Side-chain changes in a minibinder against a MORN repeat variant

The target is a MORN repeat variant from Algoriphagus boritolerans.

Target sequence: MTKILRFLLLFLTFGCVETKNSNYDAMEFVVELNEDGVIKGSGFKKNNKREGEWKFFVNDKLSSIIEYKGDLMNGKEIWFDRCSGRVIEEGENKLGKPSGPWYRYLYGELVSISNYEKDTFEIVYYNIKFKDANEIPPPPNIKNCD

Starting binder sequence: MLKEPYIEFKGDKLIVTAFNLDDEPIIREIDLEGKTIDDILYELKAYVFVPFFRELSKIVEKELK

The predicted pose of the binder on its target:
Amino acid sequence: MTKILRFLLLFLTFGCVETKNSNYDAMEFVVELNEDGVIKGSGFKKNNKREGEWKFFVNDKLSSIIEYKGDLMNGKEIWFDRCSGRVIEEGENKLGKPSGPWYRYLYGELVSISNYEKDTFEIVYYNIKFKDANEIPPPPNIKNCD
Amino acid sequence: MLKEPYIEFKGDKLIVTAFNLDDEPIIREIDLEGKTIDDILYELKAYVFVPFFRELSKIVEKELK
């Protein structure tokens, strides 16, 4: 009786672990490399499709963070100035398309807000400080990370 | 609404023509030599708004593959 009871508890324990392992087995952490063998991105895949938060890199610097659902951009998308690490643009996606407000920055200062709906957009705010800069949007300083 | 940007491949350069709020062209050049496609797309991303970047990046990927 005691041996049988201990054996059954081990099975139940393995069953609970197996259930959690099956969810873990459905998701795989992936590192993607560029053509030079340098990391270009990392995140989870479910059934060979990007799922959840993905980080992307260019020349070993964080360039963006993008949320996915089944390979479609869905949730937050954030782009960085690779040199300073400051956010240059951020907003949300719904099933592969920009949705709602998107914010663009230069040197940590808000430049513009765009409102996106169904593949169209409208600039609803533009900082007058940048109006005469001859820039829309302002570029990051990617060649001179001084 | 902003005028749609466009790109042109000329030699070892990608020429990006975007437009400011007064519809005046702003022309930028991206050197292609010695860069990965992801590096080129990161520079392009800096010059255009997101919906234009997504359409133009498809053209760049087609041309440079």

Every structure and every effect on binding described here is computed by prediction rather than measured.

Our model estimates that the first step, glutamate in place of Asp38 and glycine in place of Ala46, boosts binding over the starting design. Both lie in the binder's first helix. The longer Glu38 keeps the salt bridge to target Lys40 and adds packing against it. Gly46 gives up target Pro139 but retains a backbone hydrogen bond to target Arg104, while binder Tyr42 gains contact with target Val58. Neither change can be credited alone, and the pair becomes the baseline.

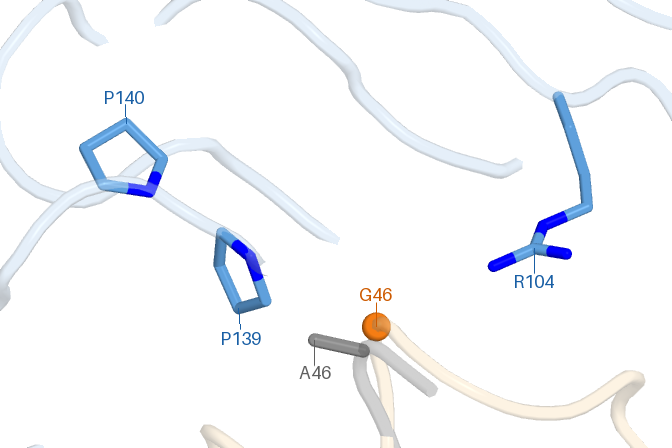
Glycine (orange) in place of Ala46 (gray), with target Arg104, Pro139 and Pro140 in blue. Each close-up shows one of several predicted models, with close polar atoms joined by dashes; some don't hold up in repeat predictions, and the text doesn't count them.

When aspartate in place of Asn20 and alanine in place of Glu38 are introduced, predicted binding declines sharply. No reliable pose emerges. Asn20, in the second strand, had rested against target Ala133. Alanine cannot form the salt bridge to target Lys40, a plausible cost, though the new charge at position 20 may contribute. The baseline stands.

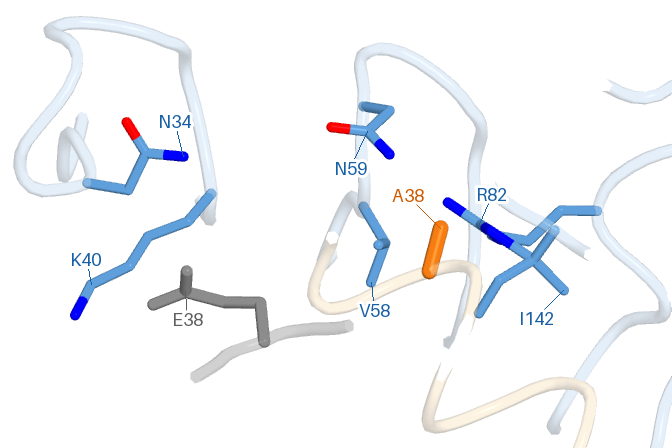
Alanine in place of Glu38, overlaid on the baseline pose near target Asn34, Lys40 and Val58.

With arginine in place of Gly46 and aspartate in place of Arg54, computed binding comes out far weaker. Arg46 lies against target Ile88 and loses the backbone bond to target Arg104. In the second helix, Arg54 had paired with target Glu77, packed against Met73 and hydrogen-bonded to Asn93 and the Gly96 backbone, whereas Asp54 only grazes target Pro98. Both charges seem poorly matched to their surroundings, and both are dropped.

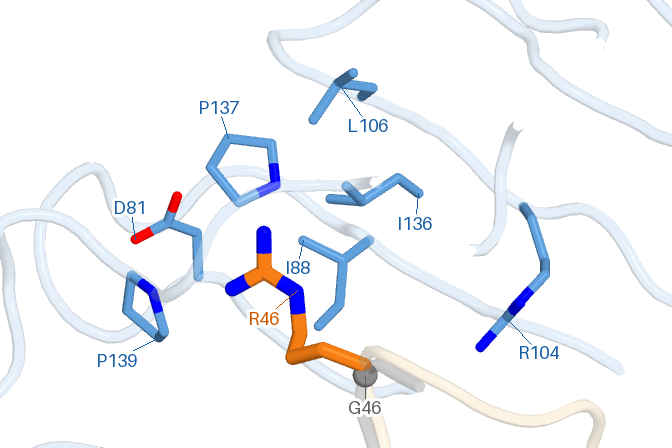
Arginine in place of Gly46, near target Ile88, Arg104 and Pro139.

For the binder carrying tyrosine in place of Leu21 and aspartate in place of Glu38, predicted association is strongly disfavored. Tyr21, in a loop, keeps contact with target Tyr126 and adds Ile123, while Asp38 preserves the salt bridge and packing with target Lys40. These contacts do not explain the decline. Neither change is kept.

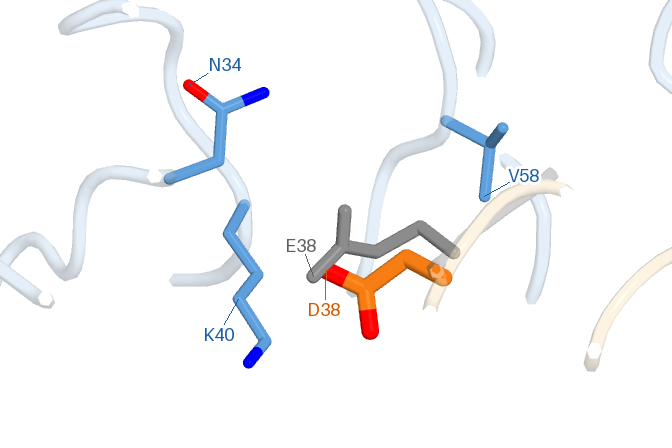
Aspartate in place of Glu38, near target Asn34, Lys40 and Val58.

The next step models phenylalanine in place of Tyr42 and lysine in place of Arg54, which appear to impair binding severely. The complex has no dependable pose. Tyr42, in the first helix, had packed among target Val58, Ser63, Trp79, Arg82 and Ile142, and hydrogen-bonded to the backbone of Phe80 and Arg82. Phenylalanine lacks the hydroxyl for such bonds, while lysine keeps the charge at position 54, so suspicion falls mainly on the ring substitution. The baseline is retained.

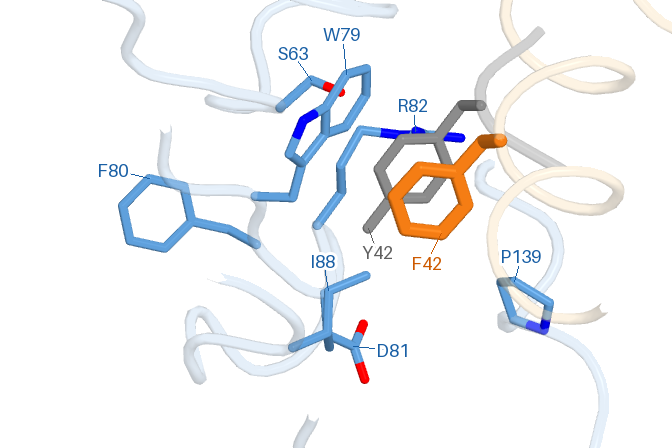
Phenylalanine in place of Tyr42, near target Ser63, Trp79, Phe80 and Arg82.

Introducing alanine in place of Phe52 lowers predicted affinity. The ring in the second helix had packed against target Phe121, and alanine holds no lasting contact. Binder Pro51 also loses target Phe121, and binder Asp39 loses target Val58. Aromatic packing here probably steadies the wider interface, and Phe52 stays.

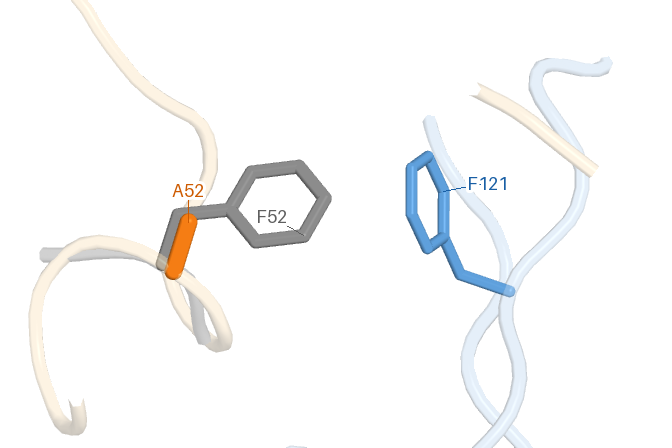
Alanine in place of Phe52, beside target Phe121.

Our model estimates that serine in place of Leu21 and glutamate in place of Asp39 leave binding about unchanged. Ser21 lets go of target Tyr126. In the first helix, Glu39 keeps target Val58 and the hydrogen bond to Asn59, but trades the Arg82 salt bridge for packing on Asn59. The lost contacts may be dispensable, or the effects may cancel. The pair is not adopted.

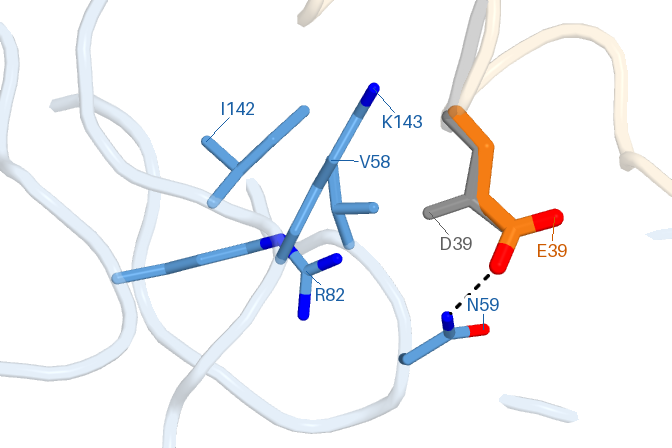
Glutamate in place of Asp39, near target Val58, Asn59 and Arg82.

When glutamate in place of Leu21 and leucine in place of Phe53 are introduced, modelled binding falls steeply. No trustworthy pose is found. Leu21 had touched target Tyr126, and Phe53, in the second helix, target Trp79. Since serine was tolerated at position 21, the new charge or the missing ring is a likelier cause than the loss of Leu21 itself. Both changes are discarded.

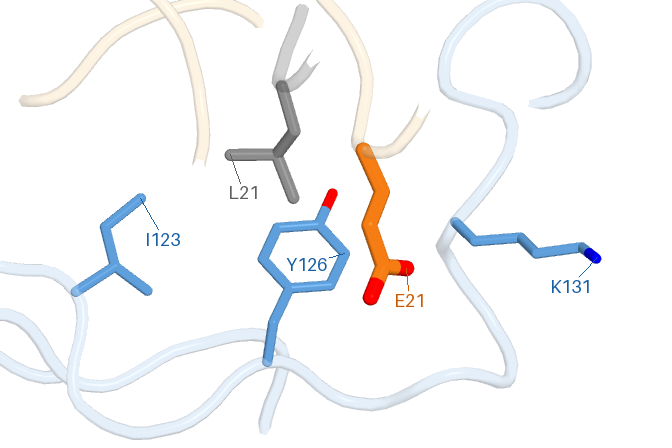
Glutamate in place of Leu21, near target Ile123, Tyr126 and Lys131.

With glutamate in place of Tyr42 and alanine in place of Phe53, predicted binding is much weaker than the baseline's. Glu42 forms a salt bridge to target Arg82 and a hydrogen bond to Ser63, but loses the bonds to the target backbone. Neither new residue holds target Trp79. The pose shifts, with binder Lys45 finding new partners and binder Asp39 losing its own. New polar contacts apparently cannot replace the rings, and the baseline stands.

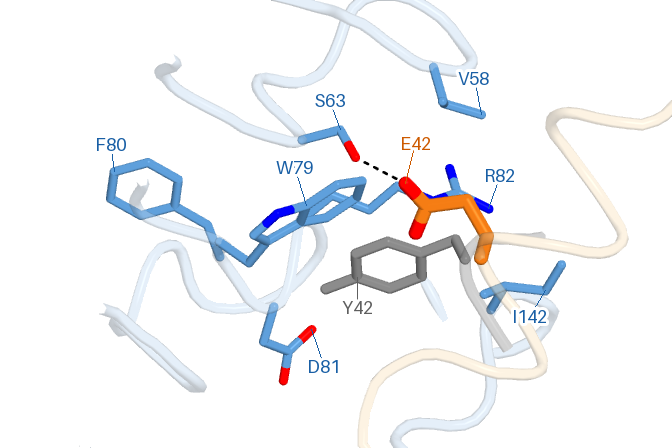
Glutamate in place of Tyr42, near target Ser63, Trp79 and Arg82.

For the binder carrying tryptophan in place of Val48, computed association is disfavored. This residue, in the loop between the helices, had only brushed target Arg104, and tryptophan merely skims Arg104 and Glu89. Binder Tyr42, Gly46 and Pro51 lose their contacts with target Trp79, Arg104 and Phe121, respectively. The bulk seems to unsettle its neighbors, so Val48 remains.

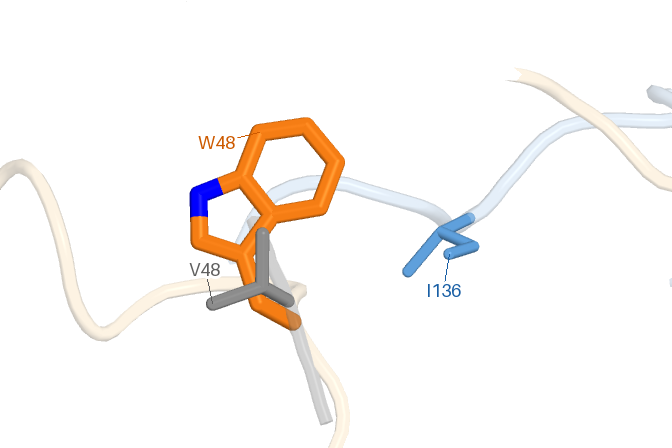
Tryptophan in place of Val48, with target Ile136.

Modelled next are glutamate in place of Asp39 and tyrosine in place of Phe49, which appear to enhance binding. Glu39 again exchanges the salt bridge to target Arg82 for packing on Asn59. Tyr49, in the loop between the helices, meets the same target residues as phenylalanine: Arg104, Phe121 and Ile123. The contacts offer no clear explanation, and the credit cannot be divided. Both changes enter the baseline.

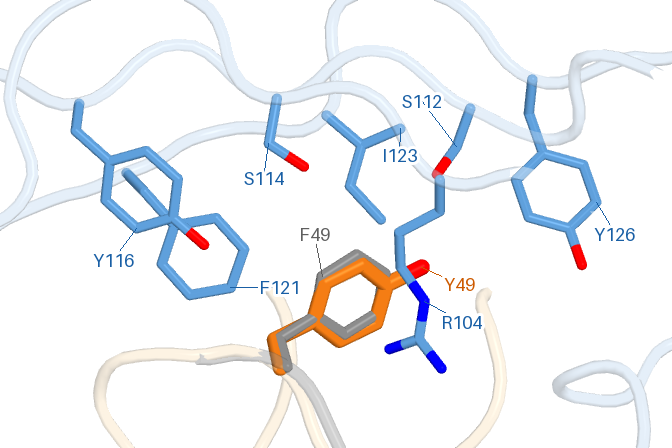
Tyrosine in place of Phe49, near target Arg104, Phe121 and Ile123.

Introducing glycine in place of Pro51 raises predicted affinity. Proline, near the start of the second helix, had packed against target Tyr116 and Phe121. Glycine instead makes a backbone hydrogen bond to Tyr116. Binder Val50 gains packing on target Glu89 and Tyr116 and a backbone bond to Glu89, although binder Arg54 loses its bond to target Gly96. Removing the proline ring frees a backbone amide and probably lets this turn settle closer. Gly51 joins the baseline.

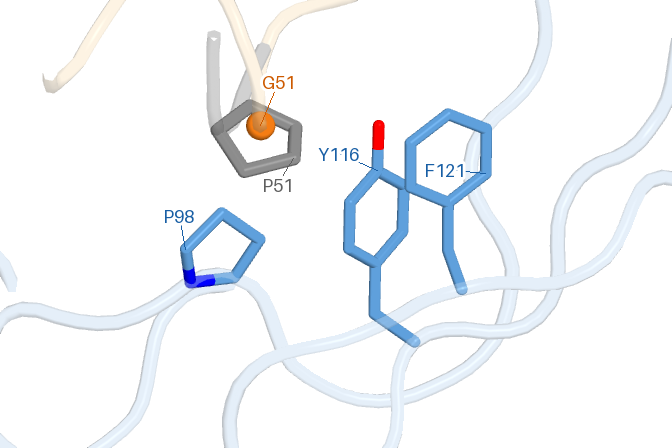
Glycine in place of Pro51, near target Pro98, Tyr116 and Phe121.

Our model estimates that leucine in place of Tyr49 makes little difference to binding. Leucine still packs against target Arg104 and Phe121 but no longer reaches Ile123, suggesting that a ring is optional here. The baseline keeps Tyr49.

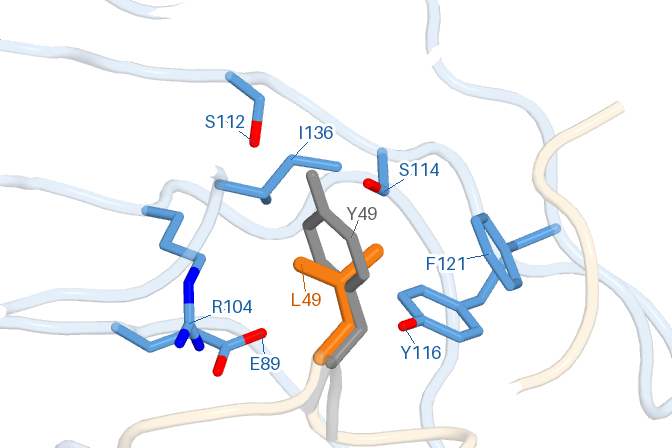
Leucine in place of Tyr49, near target Arg104, Tyr116 and Phe121.

When asparagine is introduced in place of Tyr49, predicted binding holds steady. Asn49 retains target Phe121, gives up Arg104 and Ile123, and hydrogen-bonds to Tyr116, while binder Arg54 regains target Gly96. Polar bonds may offset the lost packing. The change is not carried forward.

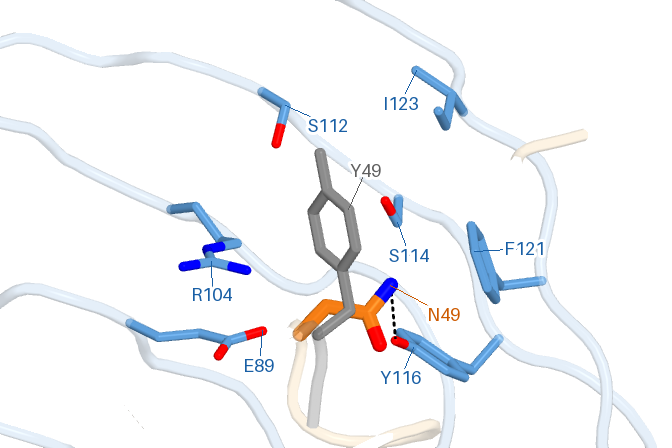
Asparagine in place of Tyr49, near target Arg104, Tyr116 and Phe121.

With alanine in place of Gly46, computed binding comes out about equal to the baseline's. The backbone bond to target Arg104 persists, and the methyl group touches target Ile142. Either small residue seems to fit, so glycine may have contributed little in the first step. Gly46 stays.

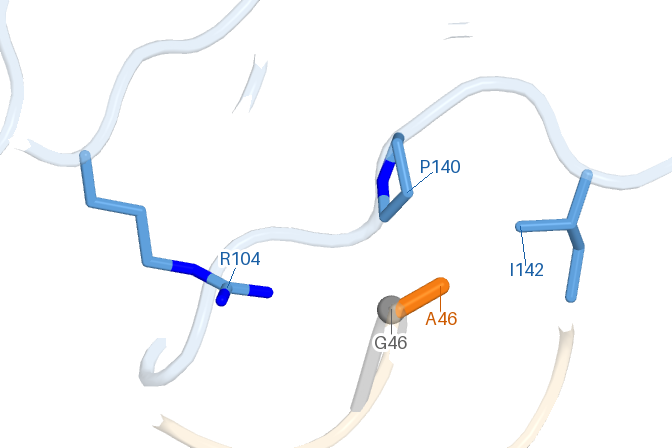
Alanine in place of Gly46, near target Arg104, Pro140 and Ile142.

For the binder carrying phenylalanine in place of Tyr49 and lysine in place of Arg54, predicted association is on par with the baseline. Phe49 adds target Ile136 and Pro137 to its contacts, and binder Leu21 moves from target Tyr126 to Ile136. Lys54 loses the hydrogen bond to target Asn93 but keeps its packing and the Glu77 salt bridge. This tolerance further implicates Phe42 in the earlier decline, albeit on a different baseline. Neither change is adopted.

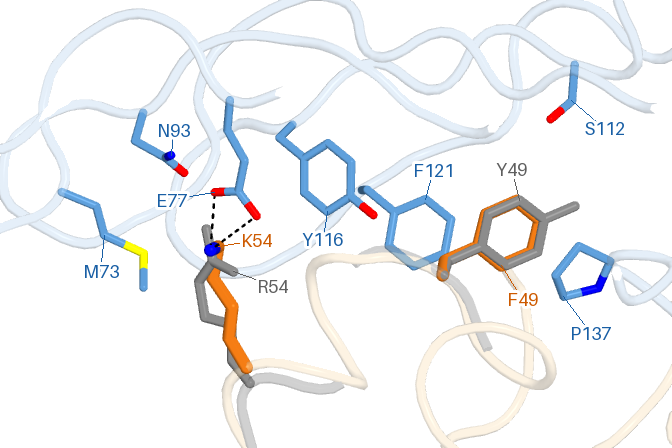
Phenylalanine in place of Tyr49 and lysine in place of Arg54, near target Glu77, Asn93, Phe121 and Pro137.

The following step models glutamate in place of Val48, which appears to impair binding greatly. No credible pose results. In the baseline, Val48 hydrogen-bonds to target Arg104 through its backbone. A negative charge near target Glu89 may be unwelcome, and with tryptophan also unfavorable, the site seems to prefer a compact, uncharged residue. Val48 is retained.

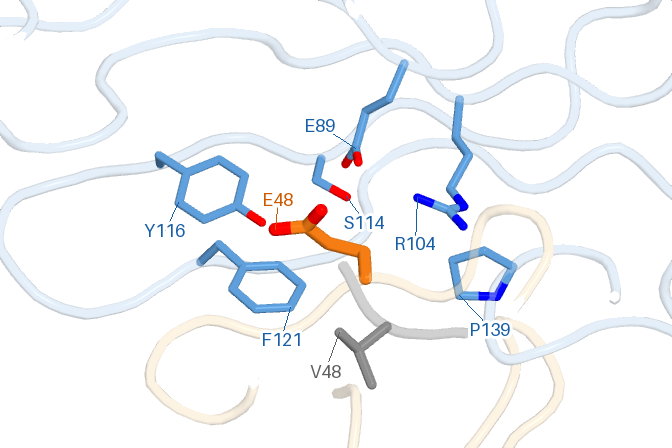
Glutamate in place of Val48, overlaid on the baseline pose near target Glu89, Arg104 and Tyr116.

Introducing aspartate in place of Glu38 and lysine in place of Arg54 roughly maintains predicted affinity. Their salt bridges to target Lys40 and Glu77 survive, though Lys54 loses target Met73 and Asn93. Asp38 sits near the like charge of target Glu35, to which binder Ile37 gains a backbone bond. Charge seems to matter more than length at both sites, pointing tentatively to Tyr21 as the earlier liability. The baseline is unchanged.

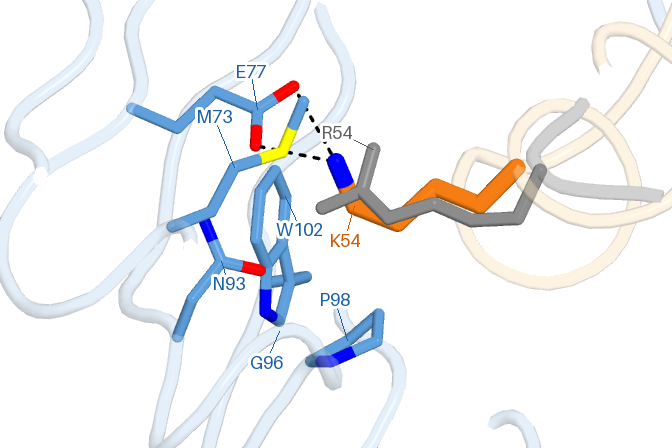
Lysine in place of Arg54, near target Met73, Glu77, Asn93 and Pro98.

Our model estimates that methionine in place of Glu39 and threonine in place of Val50 leave binding much the same. Met39 keeps target Val58 but loses Asn59. Thr50 still packs on target Pro98 and Trp102, and hydrogen-bonds to Glu89 and, through its backbone, Tyr116. Binder Tyr49 gains target Ile136, while binder Phe53 loses target Trp79. Gains and losses may balance, and the pair is not kept.

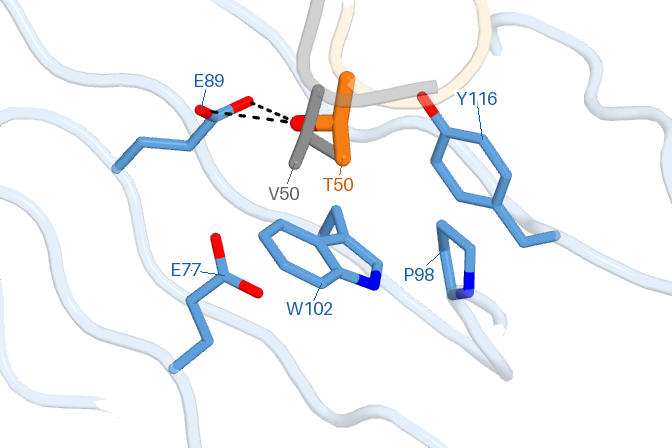
Threonine in place of Val50, near target Glu89, Pro98, Trp102 and Tyr116.

The best design overall carries Glu38, Glu39, Gly46, Tyr49 and Gly51. It is predicted to bind far better than the starting design, with a confidently modelled interface.

Final binder sequence: MLKEPYIEFKGDKLIVTAFNLDDEPIIREIDLEGKTIEEILYELKGYVYVGFFRELSKIVEKELK

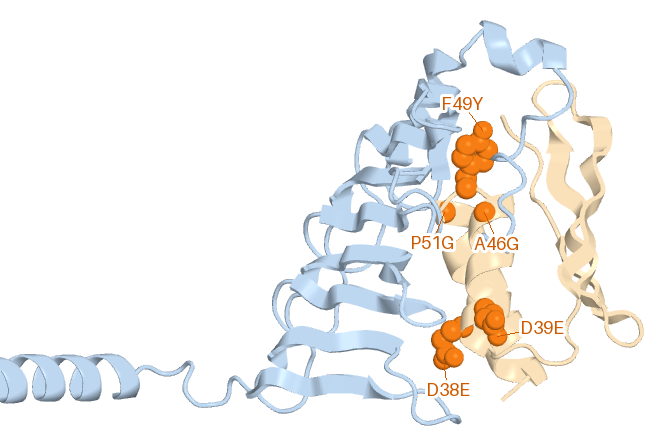
The final complex, with the target in pale blue, the binder in pale orange and side chains that differ from the start as orange spheres.

The predictions favor a binder that meets this target with two helices and their connecting loop. They favor tyrosine at binder position 42, against target Trp79 and bonded to the nearby backbone, and phenylalanines at 52 and 53, against target Phe121 and Trp79, although positions 42 and 53 were only changed alongside others. An acid at 38 suits target Lys40, and arginine or lysine at 54 suits target Glu77. Glycine or alanine at 46, valine at 48, valine or threonine at 50 and glycine at 51 support backbone bonds to target Arg104, Glu89 and Tyr116. Positions 39 and 49 accept varied side chains.

The predictions argue against proline at 51, alanine at 52, and tryptophan or glutamate at 48. Paired changes also caution against replacing Tyr42 or Phe53, removing the acid at 38, reversing the charge at 54, and placing arginine at 46, aspartate at 20, or tyrosine or glutamate at 21.